The binder covered a patch of the dTTP/UTP pyrophosphatase from Thermococci where the target's N-terminus, a short strand and the end of a helix lie together, with charged loop residues and the C-terminus at the margins. All structures and binding outcomes described here were computed, and none of the designs was made or assayed.

Target sequence: MLVLASASPRRREILSRFIREFQIIPSSASEECSIADPREHALELARRKAREVYERLGKKATVIGADTVVSIGGKILGKPGNEEEAFRMLKTLSGRMHLVTTGYCIIHRGEEHCGAVVTEVKFRELDEDLIWAYIRTGEPMDKAGAYGIQGKGGLFVEWIRGDYYNVVGFPIEIIWKLKELGFDVLSR

Starting design, a minibinder of 68 residues: NEEEAEEALKAASENKQAKEDAVYEALAGGDPEELSRAIDELDEAQREYRESRMRLHEARQEARRRQQ

Here is the predicted structure of the unmutated complex.
């Protein structure tokens, strides 16, 4: 049994392009984390989520955990707590390059296969009216850095350098790891 | 043969769904033994489903060859 330990519809959608049979069992692990380094922060949370679900399933499943962080100037931008915080985050990102880091952990046959993927994202200069129009859609409120590239927030992106799927929240490297573990990733 | 393969796939798909539901029910119930059995049964139902898809694919290929 293959399990995605995430409630993210975007992660589910990407995985479903390659794997026909998997279950969604969201992790209930705490997401409190004081690690300042974005890579280590994402890795810690990804492991925590995968382990929690793996244990809850009696160690009988292959479990994928993932965590995506947005950082700029070495500082992690979480999910906005309110619309004013979303505005400040988007203002901070406006016209600048930032990093999107996804940590992942695959627990397979009792072994942990973990990694982190970093992608550079450059925003266009955003005027304040455009930022407020985006916030009113509600799209920012459940996303690190207050935006989603797959949705209307894609309007803000000037360029990326790296893996687009990583920016969505499910780096394609995870699919390659599943293939190495013996999963059929191009099944009929 | 194609019709048989389609019926088998439908039955396997329905059984797979029932076993998926049983895993989520066993998770909610909190009984480790029931969860372990539900996972094993889902693993088997998934295997049977994949085999049924393969058999339907083969039946369709055979039917196409006979039309040539």

At the start, the binder's first helix set Glu20, Tyr24 and Leu27 along the target strand from Gln23 to Ile25. Its second helix ran from target Leu57 and Lys60, past Met1, to Glu21, Arg20 and Arg188. Each step applied replacements chosen by a script to the incumbent, the best design up to that point.

Step 1, L27E+S36R, was predicted to be very harmful, and the starting design stayed. Binder Leu27 had rested against target Ile25, Arg56 and Leu57, while binder Ser36 had hydrogen-bonded to target Lys60. The variant could not be placed reliably on the target. A carboxylate in a largely nonpolar patch and an arginine beside a lysine are both plausible liabilities, but their effects were not separated.

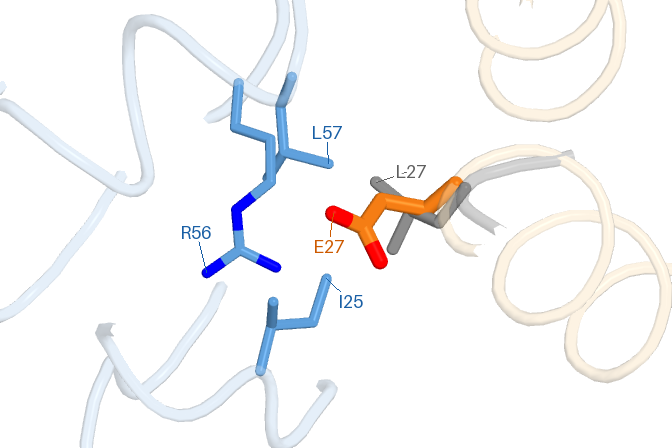
L27E, laid onto the earlier design's pose, with the old side chain in gray, the new one in orange and target Ile25, Arg56 and Leu57 in blue. Throughout, dashed lines are the polar contacts of just the one model drawn; only those that persist from model to model count as bonds in the text.

With V23F in step 2, predicted binding was stronger, and the variant became the incumbent. Valine at this first-helix position had only grazed target Met1, whereas phenylalanine reached Met1, Gln23, Ile25 and Leu57. The ring probably filled space between the target's N-terminus, strand and helix that valine was too short to occupy. Binder Ser36 also gained a backbone hydrogen bond with target Lys60. The gain came even though binder Glu20 lost its hold on target Gln23 and binder Leu27 parted from target Leu57.

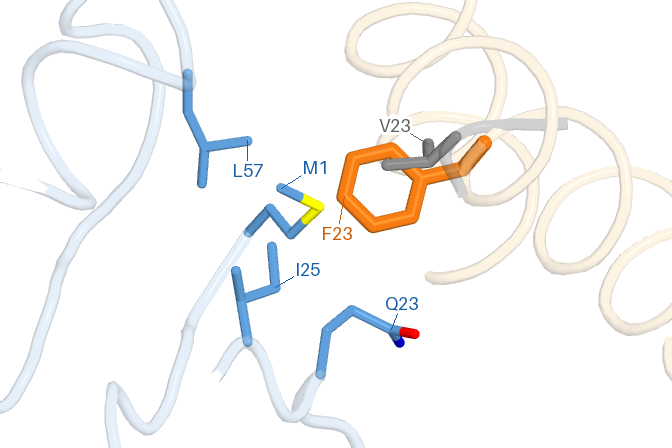
V23F with target Met1, Gln23, Ile25 and Leu57.

Step 3 introduced Y24T+L27M, which was predicted to destabilize the complex severely and was dropped. Binder Tyr24 had lain against target Gln23 and hydrogen-bonded both to it and to the backbone of Ile24, while binder Leu27 had met target Ile25. No dependable binding arrangement emerged for the variant. Threonine probably lacked the reach to put its hydroxyl where tyrosine's had been, though the methionine may have contributed.

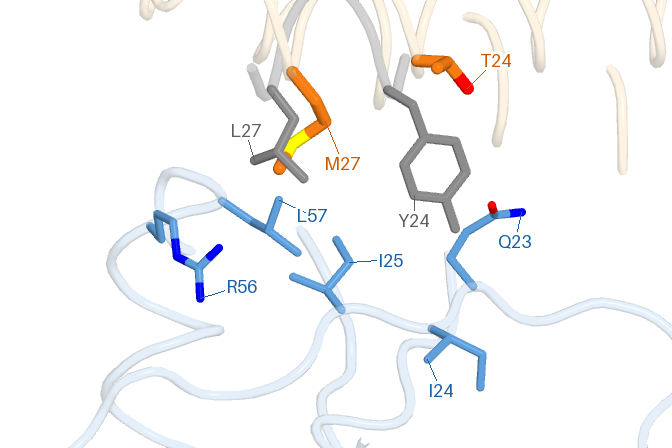
Y24T+L27M with target Gln23, Ile24, Ile25, Arg56 and Leu57.

The S36R+R50A variant of step 4 was expected to be a much weaker binder and was not kept. It replaced the serine that hydrogen-bonded to target Lys60 and the arginine that formed a salt bridge with target Glu21, and its position on the target was uncertain. Both variants containing S36R fared badly, which suggests that a long, positive side chain is unsuited to the neighbourhood of Lys60, although neither tested it alone.

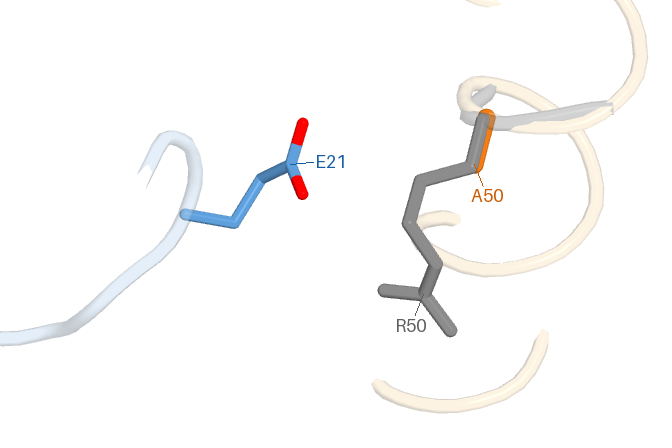
R50A, laid onto the earlier design's pose, with target Glu21.

In step 5, Y49L+H57W, the modelled interface improved, and both second-helix replacements were carried forward. Each position kept its partner, the leucine touching target Glu21 and the tryptophan target Arg188. Binder Glu20 regained its contact and hydrogen bond with target Gln23. The salt bridge to target Glu21 passed from binder Arg50 to Arg53, which gave up its hydrogen bond to the backbone of target Arg188. A broad indole may offer an arginine a better surface than histidine does, but the benefit cannot be assigned to either replacement.

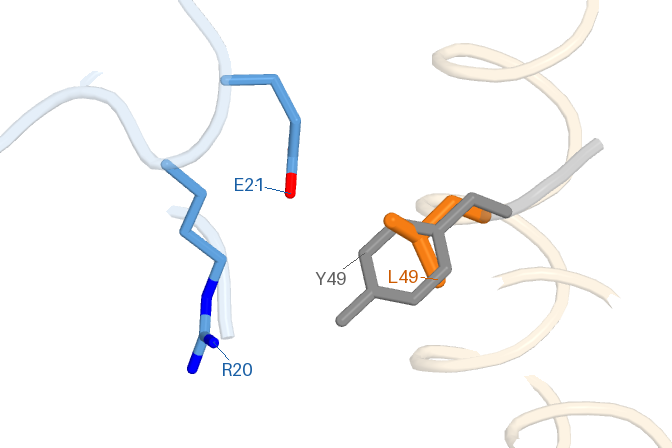
Y49L with target Arg20 and Glu21.

D43S+M54E, in step 6, was predicted to stabilize the complex and gave the next incumbent. Binder Asp43 had contacted target Met1 and hydrogen-bonded to its backbone, whereas serine hardly reached it. Further along the second helix, binder Met54 had only brushed target Arg188, and glutamate formed a salt bridge with it. The new charge pair may have outweighed the lost hydrogen bond, although the two replacements were only assessed together.

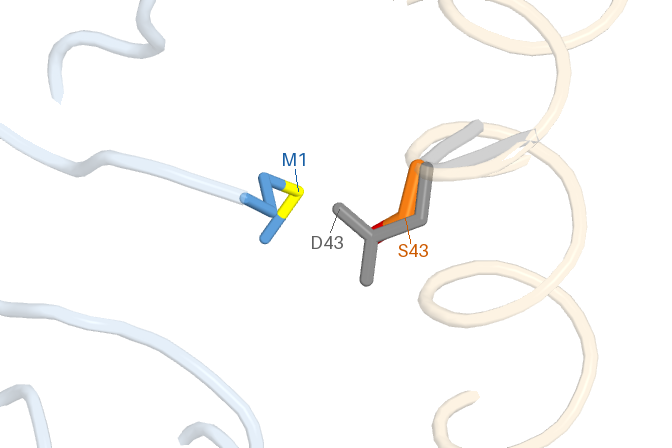
D43S with target Met1.

Predicted binding was weaker after E20L+Y24M in step 7, so the incumbent stood. Binder Glu20 and Tyr24 had both hydrogen-bonded to target Gln23. Leucine still touched that residue but had no polar group to offer, and methionine found no lasting contact with the target. Binder Phe23 also lost target Gln23, and binder Leu27 lost target Ile25. The glutamine's amide appears to favor polar partners, which may also help seat the first helix.

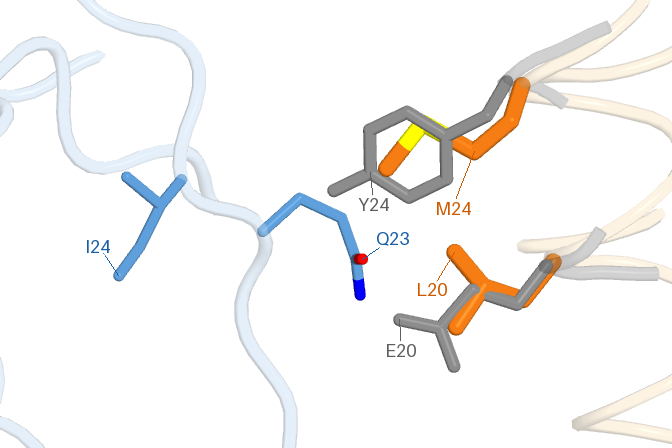
E20L+Y24M with target Gln23 and Ile24.

Step 8, S36A+W57Y, was predicted to be harmless but brought no clear gain, and it was not adopted. Alanine stayed against target Lys60 without the serine's hydrogen bonds, and tyrosine took over the tryptophan's contact with target Arg188. Unless opposing effects cancelled, those hydrogen bonds were dispensable and either aromatic ring served at binder position 57.

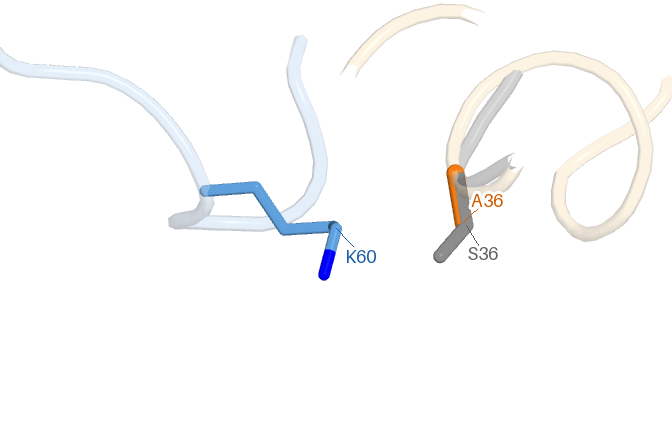
S36A with target Lys60.

With L35Y alone in step 9, the modelled interface deteriorated sharply, and leucine was retained. Binder Leu35, early in the second helix, had made only glancing contact with target Arg56 and Leu57. Tyrosine lay against Leu57 and hydrogen-bonded to the backbone of Arg56, while binder Leu27 lost target Ile25. The bulky ring may have disturbed the neighbouring packing, but the contacts do not explain so large a loss.

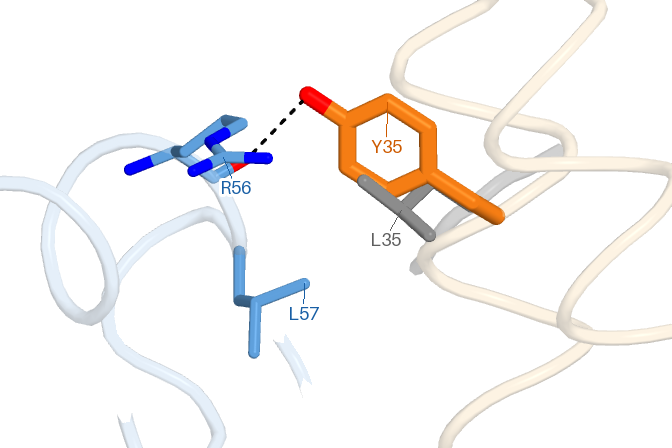
L35Y with target Arg56 and Leu57.

Step 10 tried E20Y, for which predicted binding was much weaker, leaving the incumbent in place. Tyrosine touched target Gln23 but did not reproduce the glutamate's hydrogen bond. Nearby, binder Phe23 and Tyr24 no longer nestled against Gln23, and Tyr24 took the place of binder Leu27 at target Ile25. A large ring at position 20 seems to have shifted how the first helix met the strand.

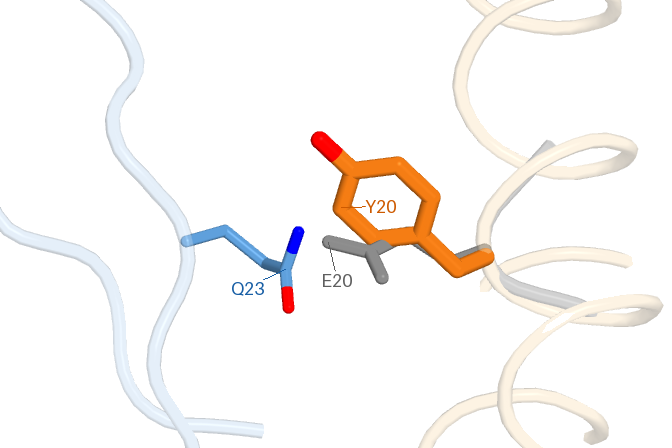
E20Y with target Gln23.

L35G+I39M in step 11 was predicted to be strongly harmful and was discarded. Glycine had no persistent target contact, and methionine kept the isoleucine's contacts with target Met1 and Lys60 but not with Leu57. Binder Leu27 picked up target Leu57, while binder Glu20 lost its hydrogen bond to target Gln23. Glycine may have loosened the helix, or flexible methionine may have fitted less snugly than branched isoleucine.

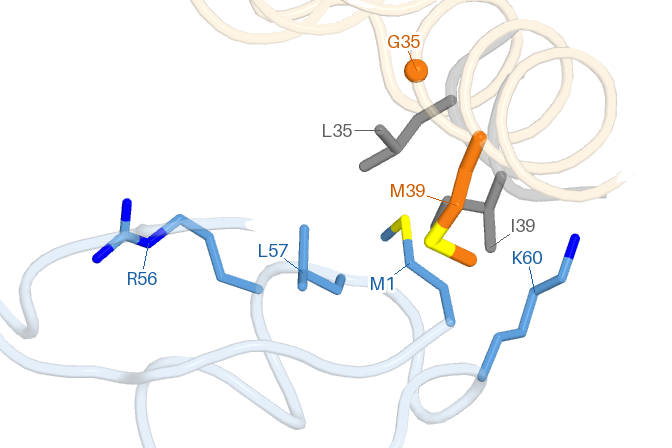
L35G+I39M with target Met1, Arg56, Leu57 and Lys60.

Step 12, S36P+L42F, yielded what was expected to be a far weaker binder, and neither replacement was kept. Proline touched target Lys60 without hydrogen bonding, and phenylalanine met target Met1 and Gln23 as leucine had. Binder Glu20 and Phe23, however, both lost contact with Gln23. Since the alanine variant had tolerated losing the serine's hydrogen bonds, backbone strain from proline or crowding by the new ring is the likelier explanation.

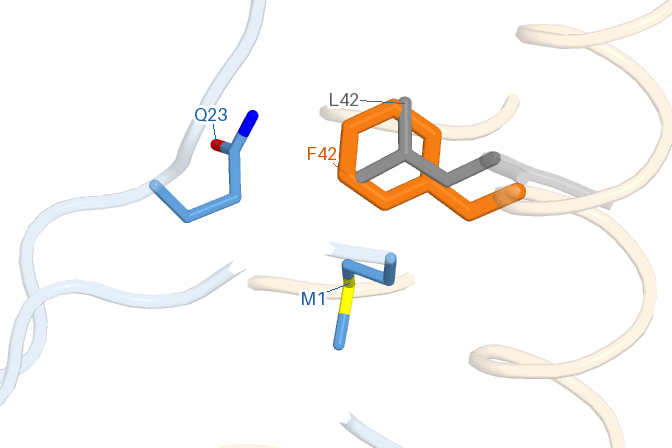
L42F with target Met1 and Gln23.

In step 13, F23Y+R53V was predicted to destabilize the complex greatly and was rejected. Binder Phe23 had sat among target Met1, Gln23, Ile25 and Leu57, and binder Arg53 had formed a salt bridge with target Glu21 while lying against the like-charged Arg20. The variant had no trustworthy bound model. Adding a hydroxyl to a mostly nonpolar site could be costly, as could removing the salt bridge.

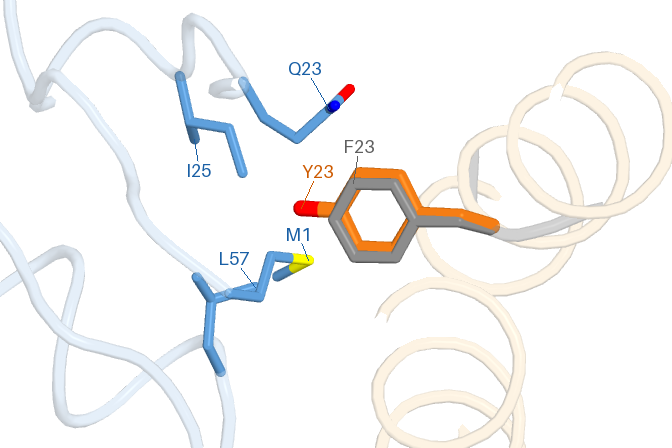
F23Y, laid onto the earlier design's pose, with target Met1, Gln23, Ile25 and Leu57.

After L35V+L42H in step 14, the modelled interface deteriorated markedly, and the incumbent was unchanged. Valine made contact with target Leu57. Histidine kept the contact of binder Leu42 with target Met1 but lost target Gln23, as did binder Phe23. A polar ring may be a poor substitute for leucine here, and valine's lower preference for helices could have added to the cost.

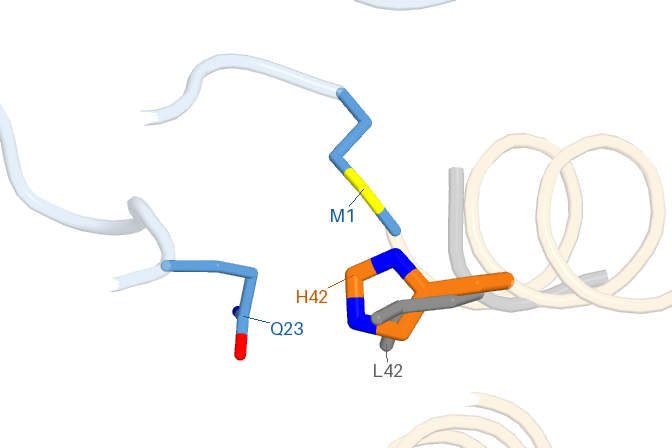
L42H with target Met1 and Gln23.

The single replacement L42M in step 15 was predicted to be harmful and was set aside. Methionine contacted target Met1 and Gln23 just as leucine had, and the losses appeared on the binder's first helix: Glu20 lost its hydrogen bond to target Gln23, Phe23 its contact with that residue, and Leu27 its contact with target Ile25. Binder Phe23 parted from Gln23 in every variant altered at position 42, suggesting that leucine's particular shape supports the packing around it.

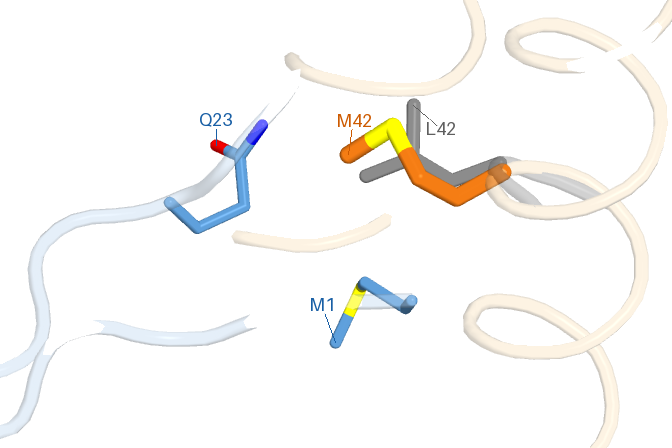
L42M with target Met1 and Gln23.

Step 16 brought E20R+Q46M, and predicted binding was far weaker, so the pair went no further. Arginine preserved the contact and hydrogen bond with target Gln23, and methionine kept the glutamine's contact with target Glu21 while adding Met1. These contacts leave the result unexplained. The charge reversal at binder position 20 and the loss of a polar amide at 46 are both possible causes.

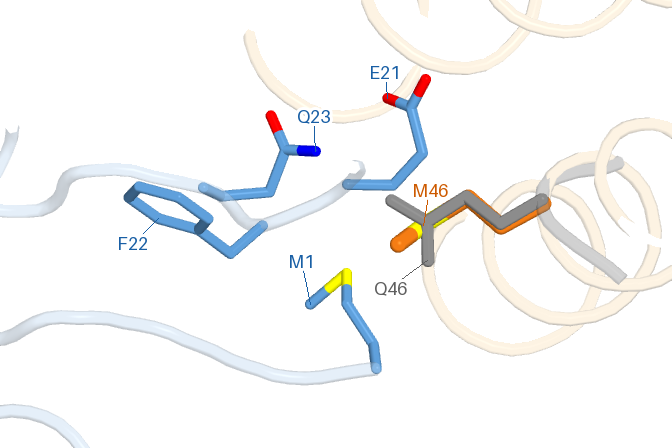
Q46M with target Met1, Glu21, Phe22 and Gln23.

S43I+R53E, step 17, was predicted to be highly destabilizing and did not displace the incumbent. Isoleucine made fuller contact with target Met1 than serine had. Glutamate formed a salt bridge with target Arg20, removing a like-charge pairing but also the bridge to target Glu21. Although the new contacts looked favorable, pairing with Glu21 may have mattered more, or a branched nonpolar group may have been unsuited to the target's charged N-terminus.

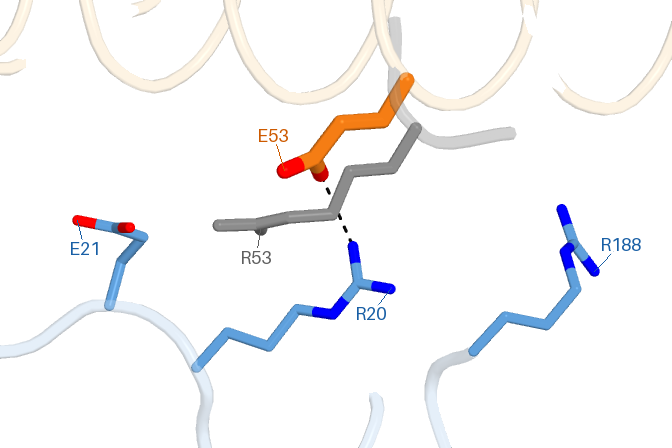
R53E with target Arg20, Glu21 and Arg188.

With L27W in step 18, predicted binding was essentially unchanged, and the incumbent kept its leucine. Tryptophan retained target Ile25 and extended to Arg56 and Leu57, and binder Tyr24 also gained contact with Ile25. This position apparently had room for a larger nonpolar side chain, though covering more surface brought no evident benefit.

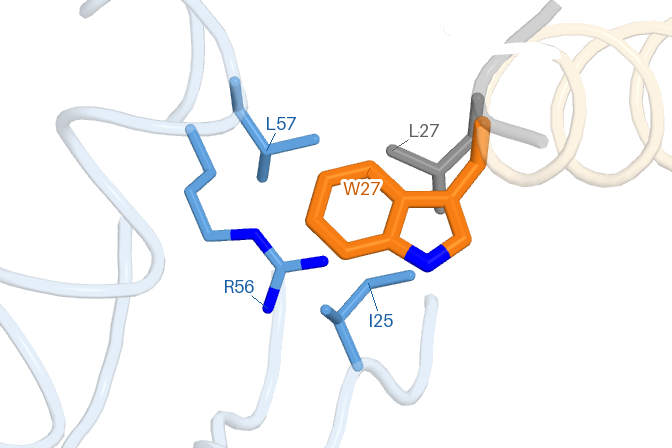
L27W with target Ile25, Arg56 and Leu57.

The best design overall was the incumbent from step 6, carrying V23F+D43S+Y49L+M54E+H57W. It was expected to be a much stronger binder than the starting design, and its interface was modelled with confidence.

Final sequence: NEEEAEEALKAASENKQAKEDAFYEALAGGDPEELSRAIDELSEAQRELRESRERLWEARQEARRRQQ

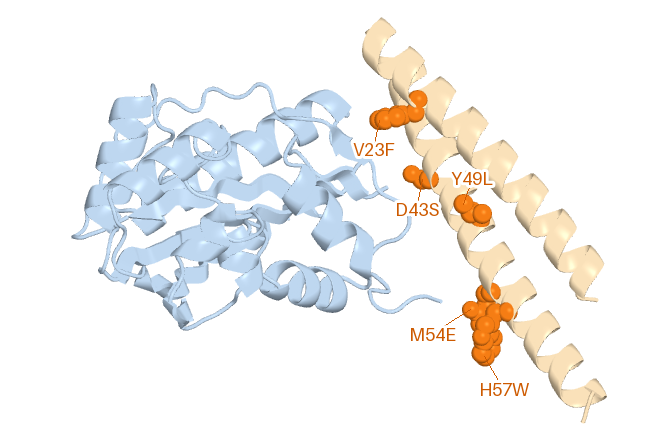
The whole final complex, with the target in pale blue, the binder in pale orange and the side chains that differ from the start as orange spheres.

For this target, the predictions favored a closely fitted nonpolar centre. Phenylalanine at binder position 23, the only replacement predicted to help on its own, spanned target Met1, Gln23, Ile25 and Leu57. Binder Ile39 and Leu42 joined it around Met1, and position 27 accepted leucine or tryptophan against target Ile25. Beside this centre, the favored hydrogen-bond partners for target Gln23 were binder Glu20 and Tyr24.

At the margins, the favored design paired opposite charges: binder Asp40 with target Lys60, binder Arg53 with target Glu21, and binder Glu54 with target Arg188. It also kept binder Gln46 beside Glu21, an aromatic ring at position 57 against Arg188, and a small residue at position 36 next to Lys60. Single replacements argued against tyrosine at binder positions 20 and 35 and methionine at 42. Paired replacements argued, less directly, against arginine or proline at 36, glycine at 35, added polarity at 23, 27 or 42, and giving up Tyr24 or Arg53. Extra contacts alone did not ensure stronger predicted binding, especially when the first helix lost its fit along the target strand.